# A nanobody on the acidic face of an acyl carrier protein

The surface covered by this nanobody was largely helical, with a small hydrophobic patch bordered by acidic side chains and a short loop. It belonged to an acyl carrier protein from Eubacteriales.

Target sequence: MERLLLESMADILETEVEKLNLETEFKTEEYDWDSLKGYAILVMLEEEFQVEMPVDDFIEAKKIQDLFNYIHTHTDR

Starting nanobody: QVQLVESGGGLVQAGGSLRLSCAASGFLSSIRILYWYRQAPGKEREWVAAILISRGITEYADSVKGRFTISRDNAKNTVYLQMNSLKPEDTAVYYCYVRKGRRYWGQGTQVTVSA

Predicted starting complex, target first:
Amino acid sequence: MERLLLESMADILETEVEKLNLETEFKTEEYDWDSLKGYAILVMLEEEFQVEMPVDDFIEAKKIQDLFNYIHTHTDR
Amino acid sequence: QVQLVESGGGLVQAGGSLRLSCAASGFLSSIRILYWYRQAPGKEREWVAAILISRGITEYADSVKGRFTISRDNAKNTVYLQMNSLKPEDTAVYYCYVRKGRRYWGQGTQVTVSA
Repeated sequence: MERLLLESMADILETEVEKLNLETEFKTEEYDWDSLKGYAILVMLEEEFQVEMPVDDFIEAKKIQDLFNYIHTHTDR
Repeated sequence: QVQLVESGGGLVQAGGSLRLSCAASGFLSSIRILYWYRQAPGKEREWVAAILISRGITEYADSVKGRFTISRDNAKNTVYLQMNSLKPEDTAVYYCYVRKGRRYWGQGTQVTVSA
């Protein structure tokens, strides 16, 4: 689960997975953050993890850890 | 492996229109986001527009909003950039760009807008 999330985030953020971890702040200038990357993340969460993260929760998310925690608490096991 | 080929550039008068094409070699469905960039002589390459392929969601740079429209044709593995109301400031080499494990740039197509 963590590895799949980090690999998917690396592809969306246009970086190498080895540079990412759960503490990474993904909405920063380092990753040329834009709204399309945000949409891509929400689509990825739905398609790869079968969770629908509400926009309000996504707006509050800052670290990849926040996405991981949402997946972990909302995944249908 | 992704291969991108731009086409459709040319010389056009201000106020005119052009449609650029970016053909992807058989893998458009495997690409998440496709970007259009441009580079004018002596300037840094700048972002123009982007599309989230799976949903058709689009974004545009402020300088082209309302004049440029990005679209896709999955059957032809091609993304288009419709450029209307062209200005001399739009003169540049236009590139399509994707990341799929690594970065892929097209060769570029020249757009020249005469006053």

All structures and binding outcomes here came from a computer model, and none was measured in an experiment. Numbering is sequential along each chain and follows no antibody scheme.

At the start, the binder's second recognition loop, CDR2, lay over target L36, Y39, A40 and V43. CDR1 reached target D11, I12, L36 and E48, while CDR3 met the loop at target E14 and T15. Each step applied scripted replacements to the baseline, the best design so far, and these were carried forward only where stated.

## CDR3 and the acidic edge

The first step was Y97→H + G101→V in CDR3, where the old residues grazed target E14 and D11, respectively. The pair was predicted to destabilize the complex severely. No reliable binding pose emerged, and either replacement could have been responsible.

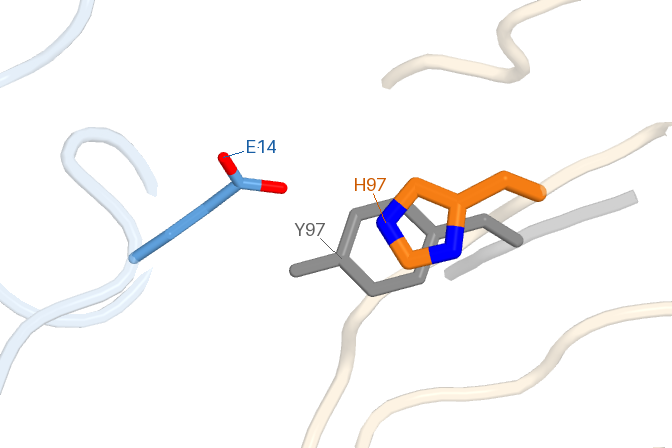
Y97→H beside target E14, with the old side chain gray, the new one orange and target residues blue. These views use one predicted model apiece and draw its polar contacts as dashes; only those that persist from model to model count as bonds in the text.

G101→R changed only the glycine that brushed target D11. It was predicted to be harmless, though no help. The arginine found no lasting partner, suggesting that a positive charge near an acidic surface was not enough by itself.

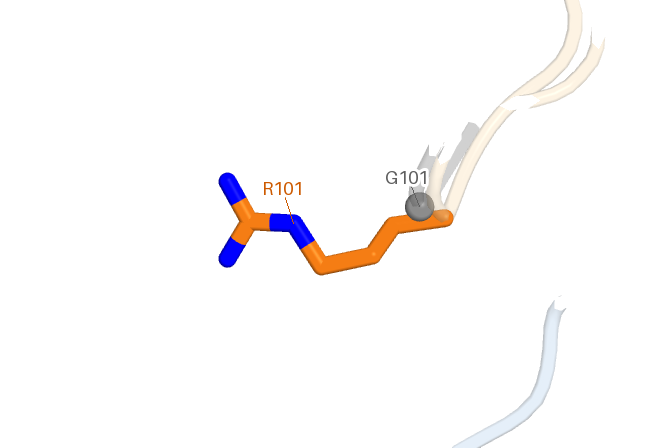
G101→R with the old binder laid onto the new pose and no target residue close enough to draw.

K100→Y + G101→R combined that replacement with one at the neighboring lysine, which had no stable target contact. Together they were predicted to stabilize the complex, and they entered the baseline. R101 now packed against target E7 and D11, formed salt bridges with both and hydrogen-bonded to D11 through its backbone. Binder Y97 gained a hydrogen bond to target E14. Since Y100 only skimmed D11, it may have helped by positioning the loop, although it was never tried alone.

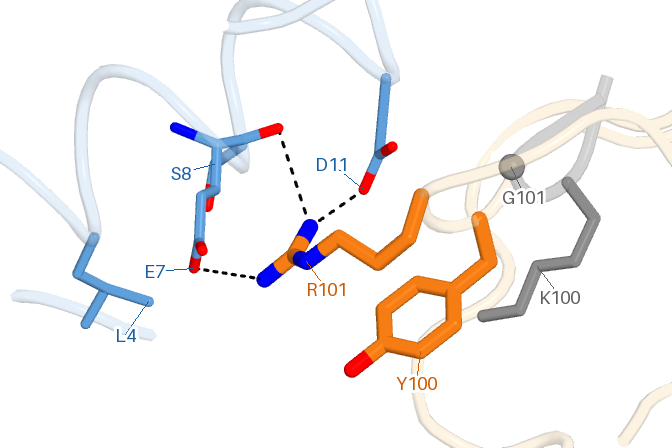
K100→Y + G101→R near target E7, S8 and D11.

R55→Y + R101→I exchanged two arginines: one in CDR2 that lay on target V43 and paired with E46, and the one bridging target E7 and D11. The predicted harm was large, and the model could not place the binder with confidence. Losing charge pairs at both ends of the interface was a plausible cause.

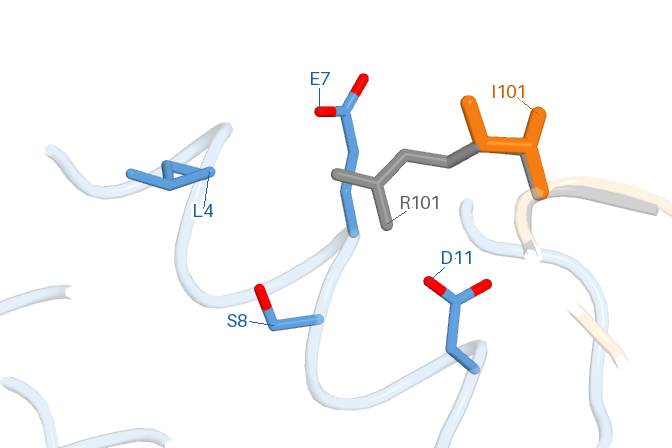
R101→I near target E7 and D11, laid onto the earlier pose.

Binder R99 rested on target D11, E14 and T15, hydrogen-bonded to the T15 backbone and paired with E16. R99→P was predicted to be very harmful, leaving no dependable pose. Proline can donate no hydrogen bond and restricts the backbone, so it probably disturbed both these contacts and the loop's shape.

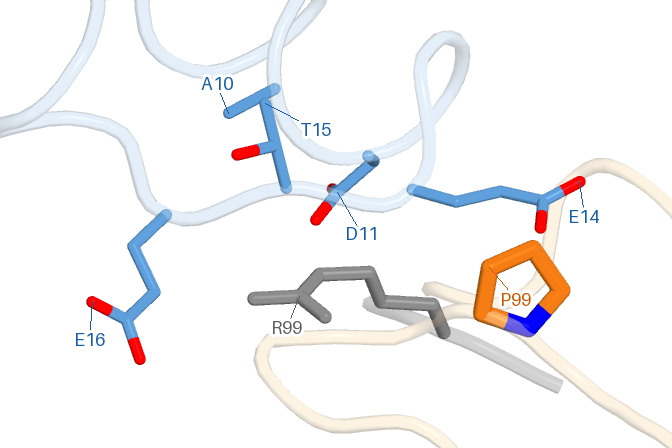
R99→P beside target D11, E14, T15 and E16.

## The flanking loops and their link to CDR3

Y35→P, at the end of CDR1, replaced a tyrosine that packed against and hydrogen-bonded to target E14. Severe destabilization was predicted, with no convincing pose. Besides removing that contact, proline may have distorted the strand supporting the loop.

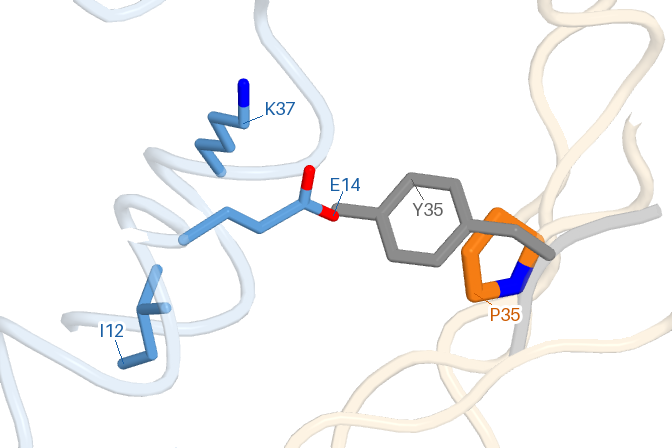
Y35→P near target I12, E14 and K37.

L52→F + R101→I altered the CDR2 leucine seated on target L36, Y39 and A40, along with the arginine at target E7 and D11. This was predicted to be strongly harmful, and the binder found no clear placement. The ring might have crowded the patch, but I101 had also appeared in an earlier harmful pair, so phenylalanine could not be singled out.

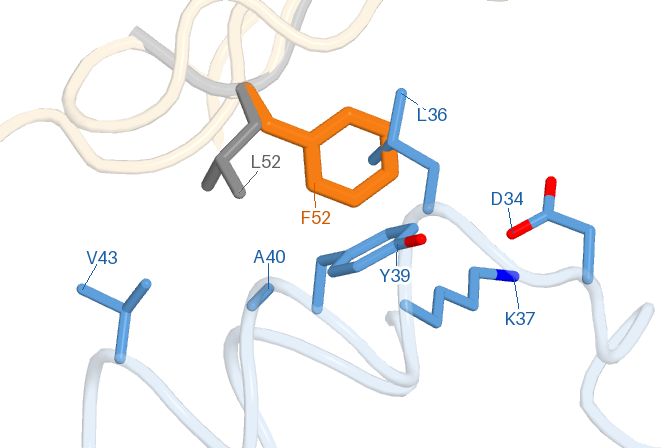
L52→F near target L36, Y39 and A40, laid onto the earlier pose.

I57→V + R99→K shortened the CDR2 residue on target Y39 and the CDR3 residue spanning target D11, E14, T15 and E16. Predicted stability hardly moved. V57 still reached Y39, while K99 kept the hydrogen bond to the T15 backbone and formed its salt bridge with D11 instead of E16. Both conservative replacements apparently preserved enough of the original chemistry.

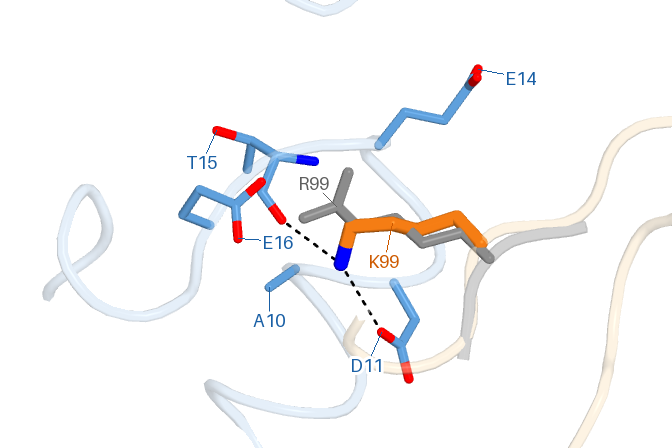
R99→K beside target D11, E14, T15 and E16.

In R55→K + Y97→P, the arginine had touched target V43 and E46, and the tyrosine had packed on and hydrogen-bonded to target E14. The combination was predicted to destabilize the complex greatly. K55 kept V43 but lost the salt bridge, P97 made no lasting contact, and binder R101 let go of target E7. Binder I33 and Y35 acquired contacts with target K37, suggesting a shifted fit that failed to compensate.

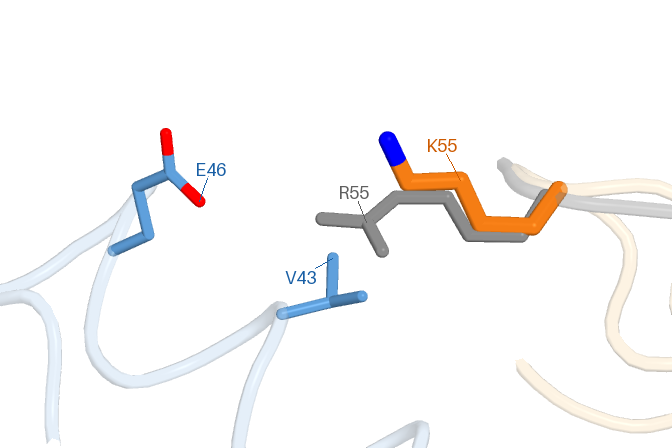
R55→K beside target V43 and E46.

## The CDR3 tip and the margins of CDR2

Y100→E + R101→G replaced the tyrosine skimming target D11 and the arginine paired with target E7 and D11. The model predicted serious harm and gave no trustworthy pose. Adding a negative charge while removing a positive one probably set the loop against this acidic helix.

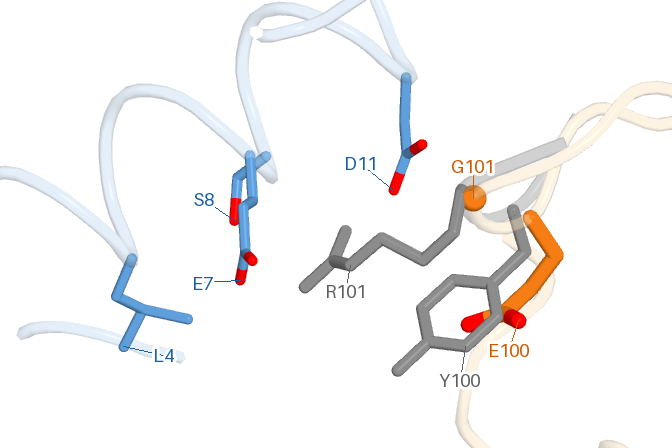
Y100→E + R101→G near target E7 and D11, laid onto the earlier pose.

S54→V + R99→K involved a CDR2 serine lightly touching target V43 and E47, and the arginine lying across the target's acidic loop. The pair was predicted to be neutral. V54 only brushed E47, and K99 again engaged D11 and the T15 backbone. Binder R103 picked up target E14 and E16, perhaps offsetting the contacts that binder Y97 and R32 lost with E14 and D11, respectively.

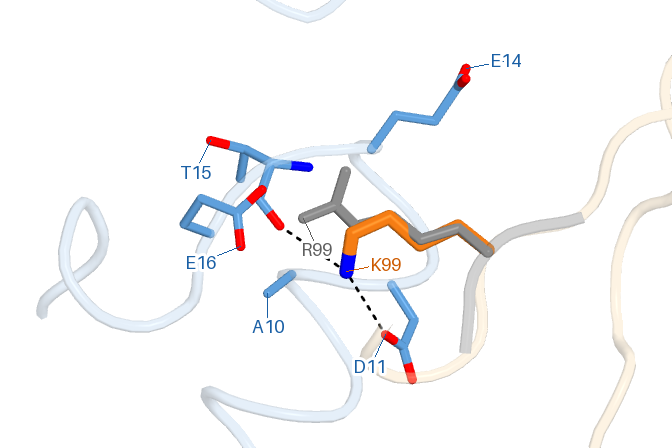
R99→K near target D11, T15 and E16.

T58→D changed a CDR2 threonine in marginal contact with target L36. It was predicted to be harmful. The aspartate had no steady partner, binder I57 took over L36 from L52, and binder Y97 stopped packing on target E14. Extra negative charge near an acidic protein may have contributed, though the contacts gave no firm explanation.

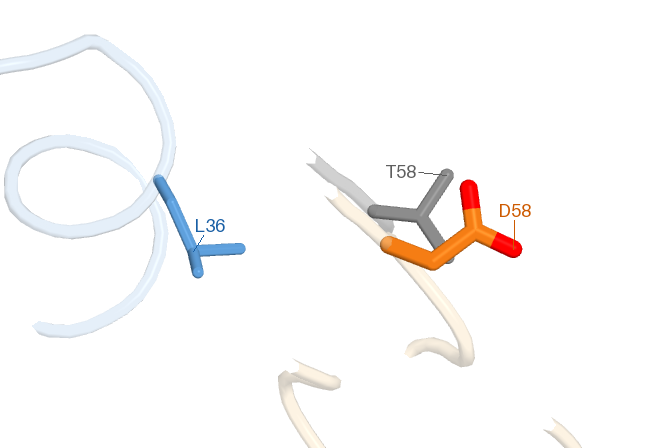
T58→D beside target L36.

R99→H + R101→G removed the arginines that paired with target E16 and with E7 and D11, respectively. A large loss of stability was predicted. H99 hydrogen-bonded to D11 and the T15 backbone, while G101 kept only its backbone bond to D11. Neither position formed a salt bridge any longer, which likely cost the loop much of its hold.

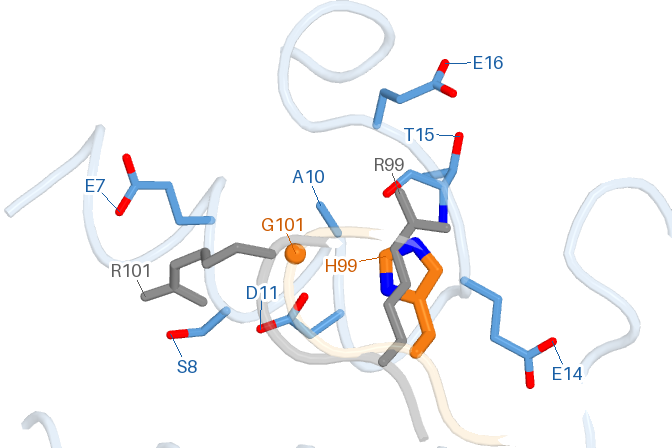
R99→H + R101→G near target E7, D11, E14 and T15.

R99→Y put an aromatic ring in place of the arginine that covered target D11, E14 and T15 and paired with E16. It was predicted to be helpful and joined the baseline. Y99 preserved the packing and the bond to the T15 backbone, without the salt bridge. Binder R32 gained packing on target S8 and I57 on L36, while I33 lost L36 and R101 lost E7. The contacts did not fully explain the gain, but a broad ring may have fitted this site better than a flexible chain.

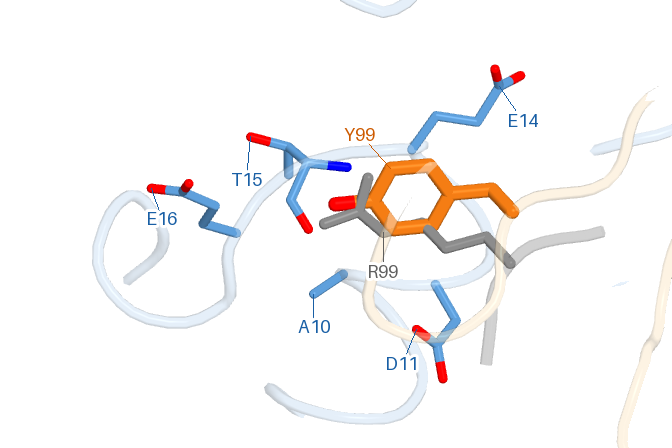
R99→Y beside target D11, E14, T15 and E16.

## Around the hydrophobic patch

I57→V trimmed a methyl group from the binder residue on target L36 and Y39. The replacement was predicted to be harmless. Valine kept both contacts, so the extra carbon seemed dispensable.

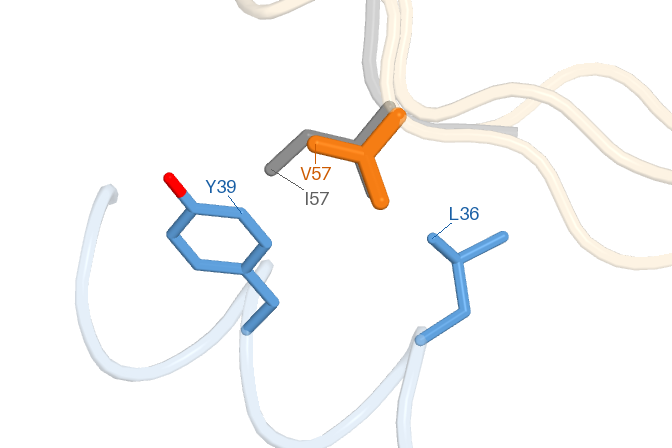
I57→V beside target L36 and Y39.

S30→N changed a CDR1 serine with no consistent target contact. Its predicted effect was negligible. Asparagine made no such contact either, as might be expected at an exposed position.

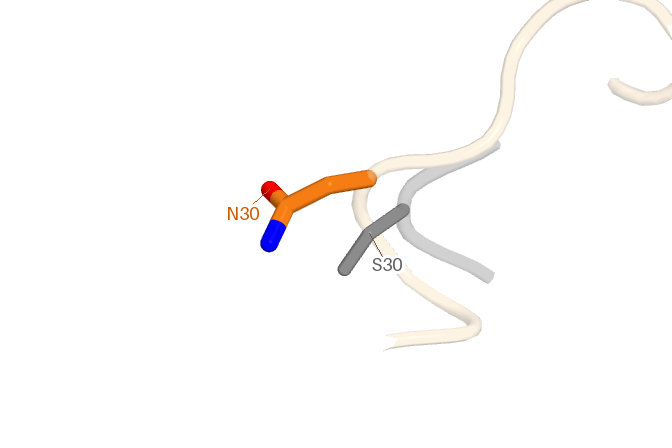
S30→N with no target residue close enough to draw.

Y97→G + Y99→L removed two CDR3 tyrosines, the first engaging target E14 and the second spanning target D11, E14 and T15. This was predicted to be highly destabilizing, and no credible pose remained. Losing both rings probably stripped much of the cover from the target loop, though their separate shares were unknown.

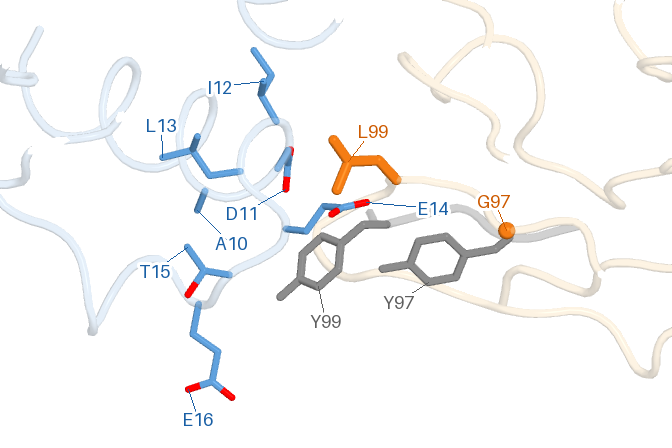
Y97→G + Y99→L near target D11, E14 and T15.

R32→F + R101→H replaced a CDR1 arginine that touched target S8 and I12 and paired with D11 and E48, plus the CDR3 arginine bound to D11. The complex was predicted to be about as stable as before. F32 packed on target S8, D11, I12 and M44, and H101 retained the backbone bond to D11. New nonpolar packing may have balanced the lost salt bridges.

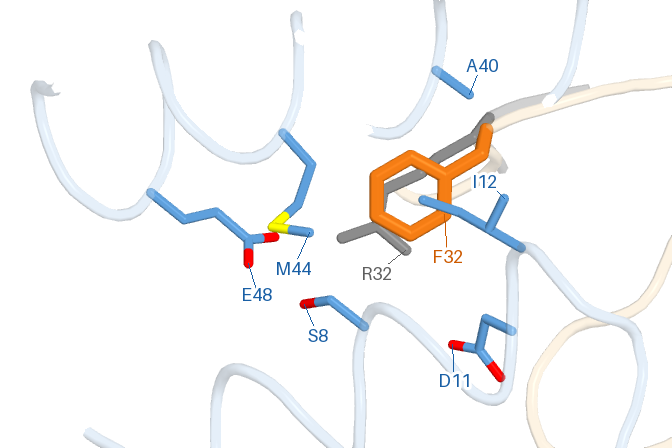
R32→F near target S8, D11, I12 and M44.

R32→T shortened that same arginine at target S8, D11, I12 and E48. This too was predicted to be harmless. T32 made no lasting contact, but binder I31 took up target S8 and I12, and binder S30 hydrogen-bonded to target E47. Neighbors in CDR1 apparently compensated.

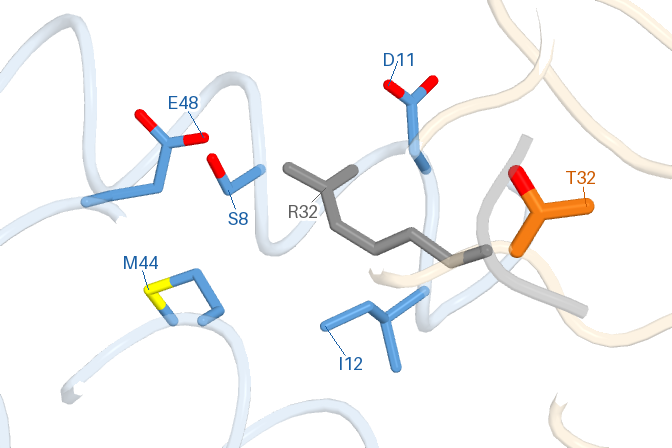
R32→T near target S8, D11, I12 and E48.

## The interface as a whole

The best design carried R99→Y + K100→Y + G101→R. It was predicted to form a far more stable complex than the starting nanobody, with moderate confidence in the modelled interface.

Final nanobody: QVQLVESGGGLVQAGGSLRLSCAASGFLSSIRILYWYRQAPGKEREWVAAILISRGITEYADSVKGRFTISRDNAKNTVYLQMNSLKPEDTAVYYCYVYYRRRYWGQGTQVTVSA

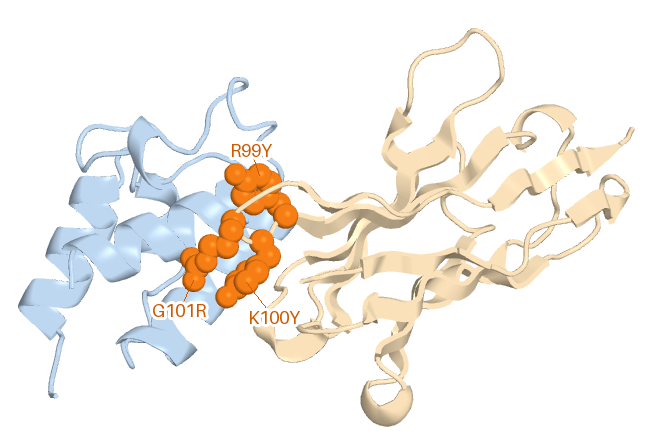
The final complex, with the target pale blue, the binder pale orange and the changed side chains as orange spheres.

The predictions favored tyrosines around the target's acidic loop: binder Y35 and Y97 at E14, and Y99 across D11, E14 and T15. Position 99 tolerated lysine as well as arginine, but tyrosine did best. Binder Y100 with R101 suited target D11, although histidine at 101 was accepted alongside F32.

On the hydrophobic patch, the favored design kept binder I33, L52 and I57, with valine sufficient at 57. At its borders, binder E59 hydrogen-bonded to target S35 and binder R55 paired with target E46 and E47, though neither was tested alone. Positions 30, 32 and 54 appeared permissive.

The predictions argued against proline at binder positions 35 and 99 and against aspartate at 58. From combined replacements only, they also discouraged losing Y97, placing glutamate at 100, or putting glycine or a branched aliphatic residue in place of R101.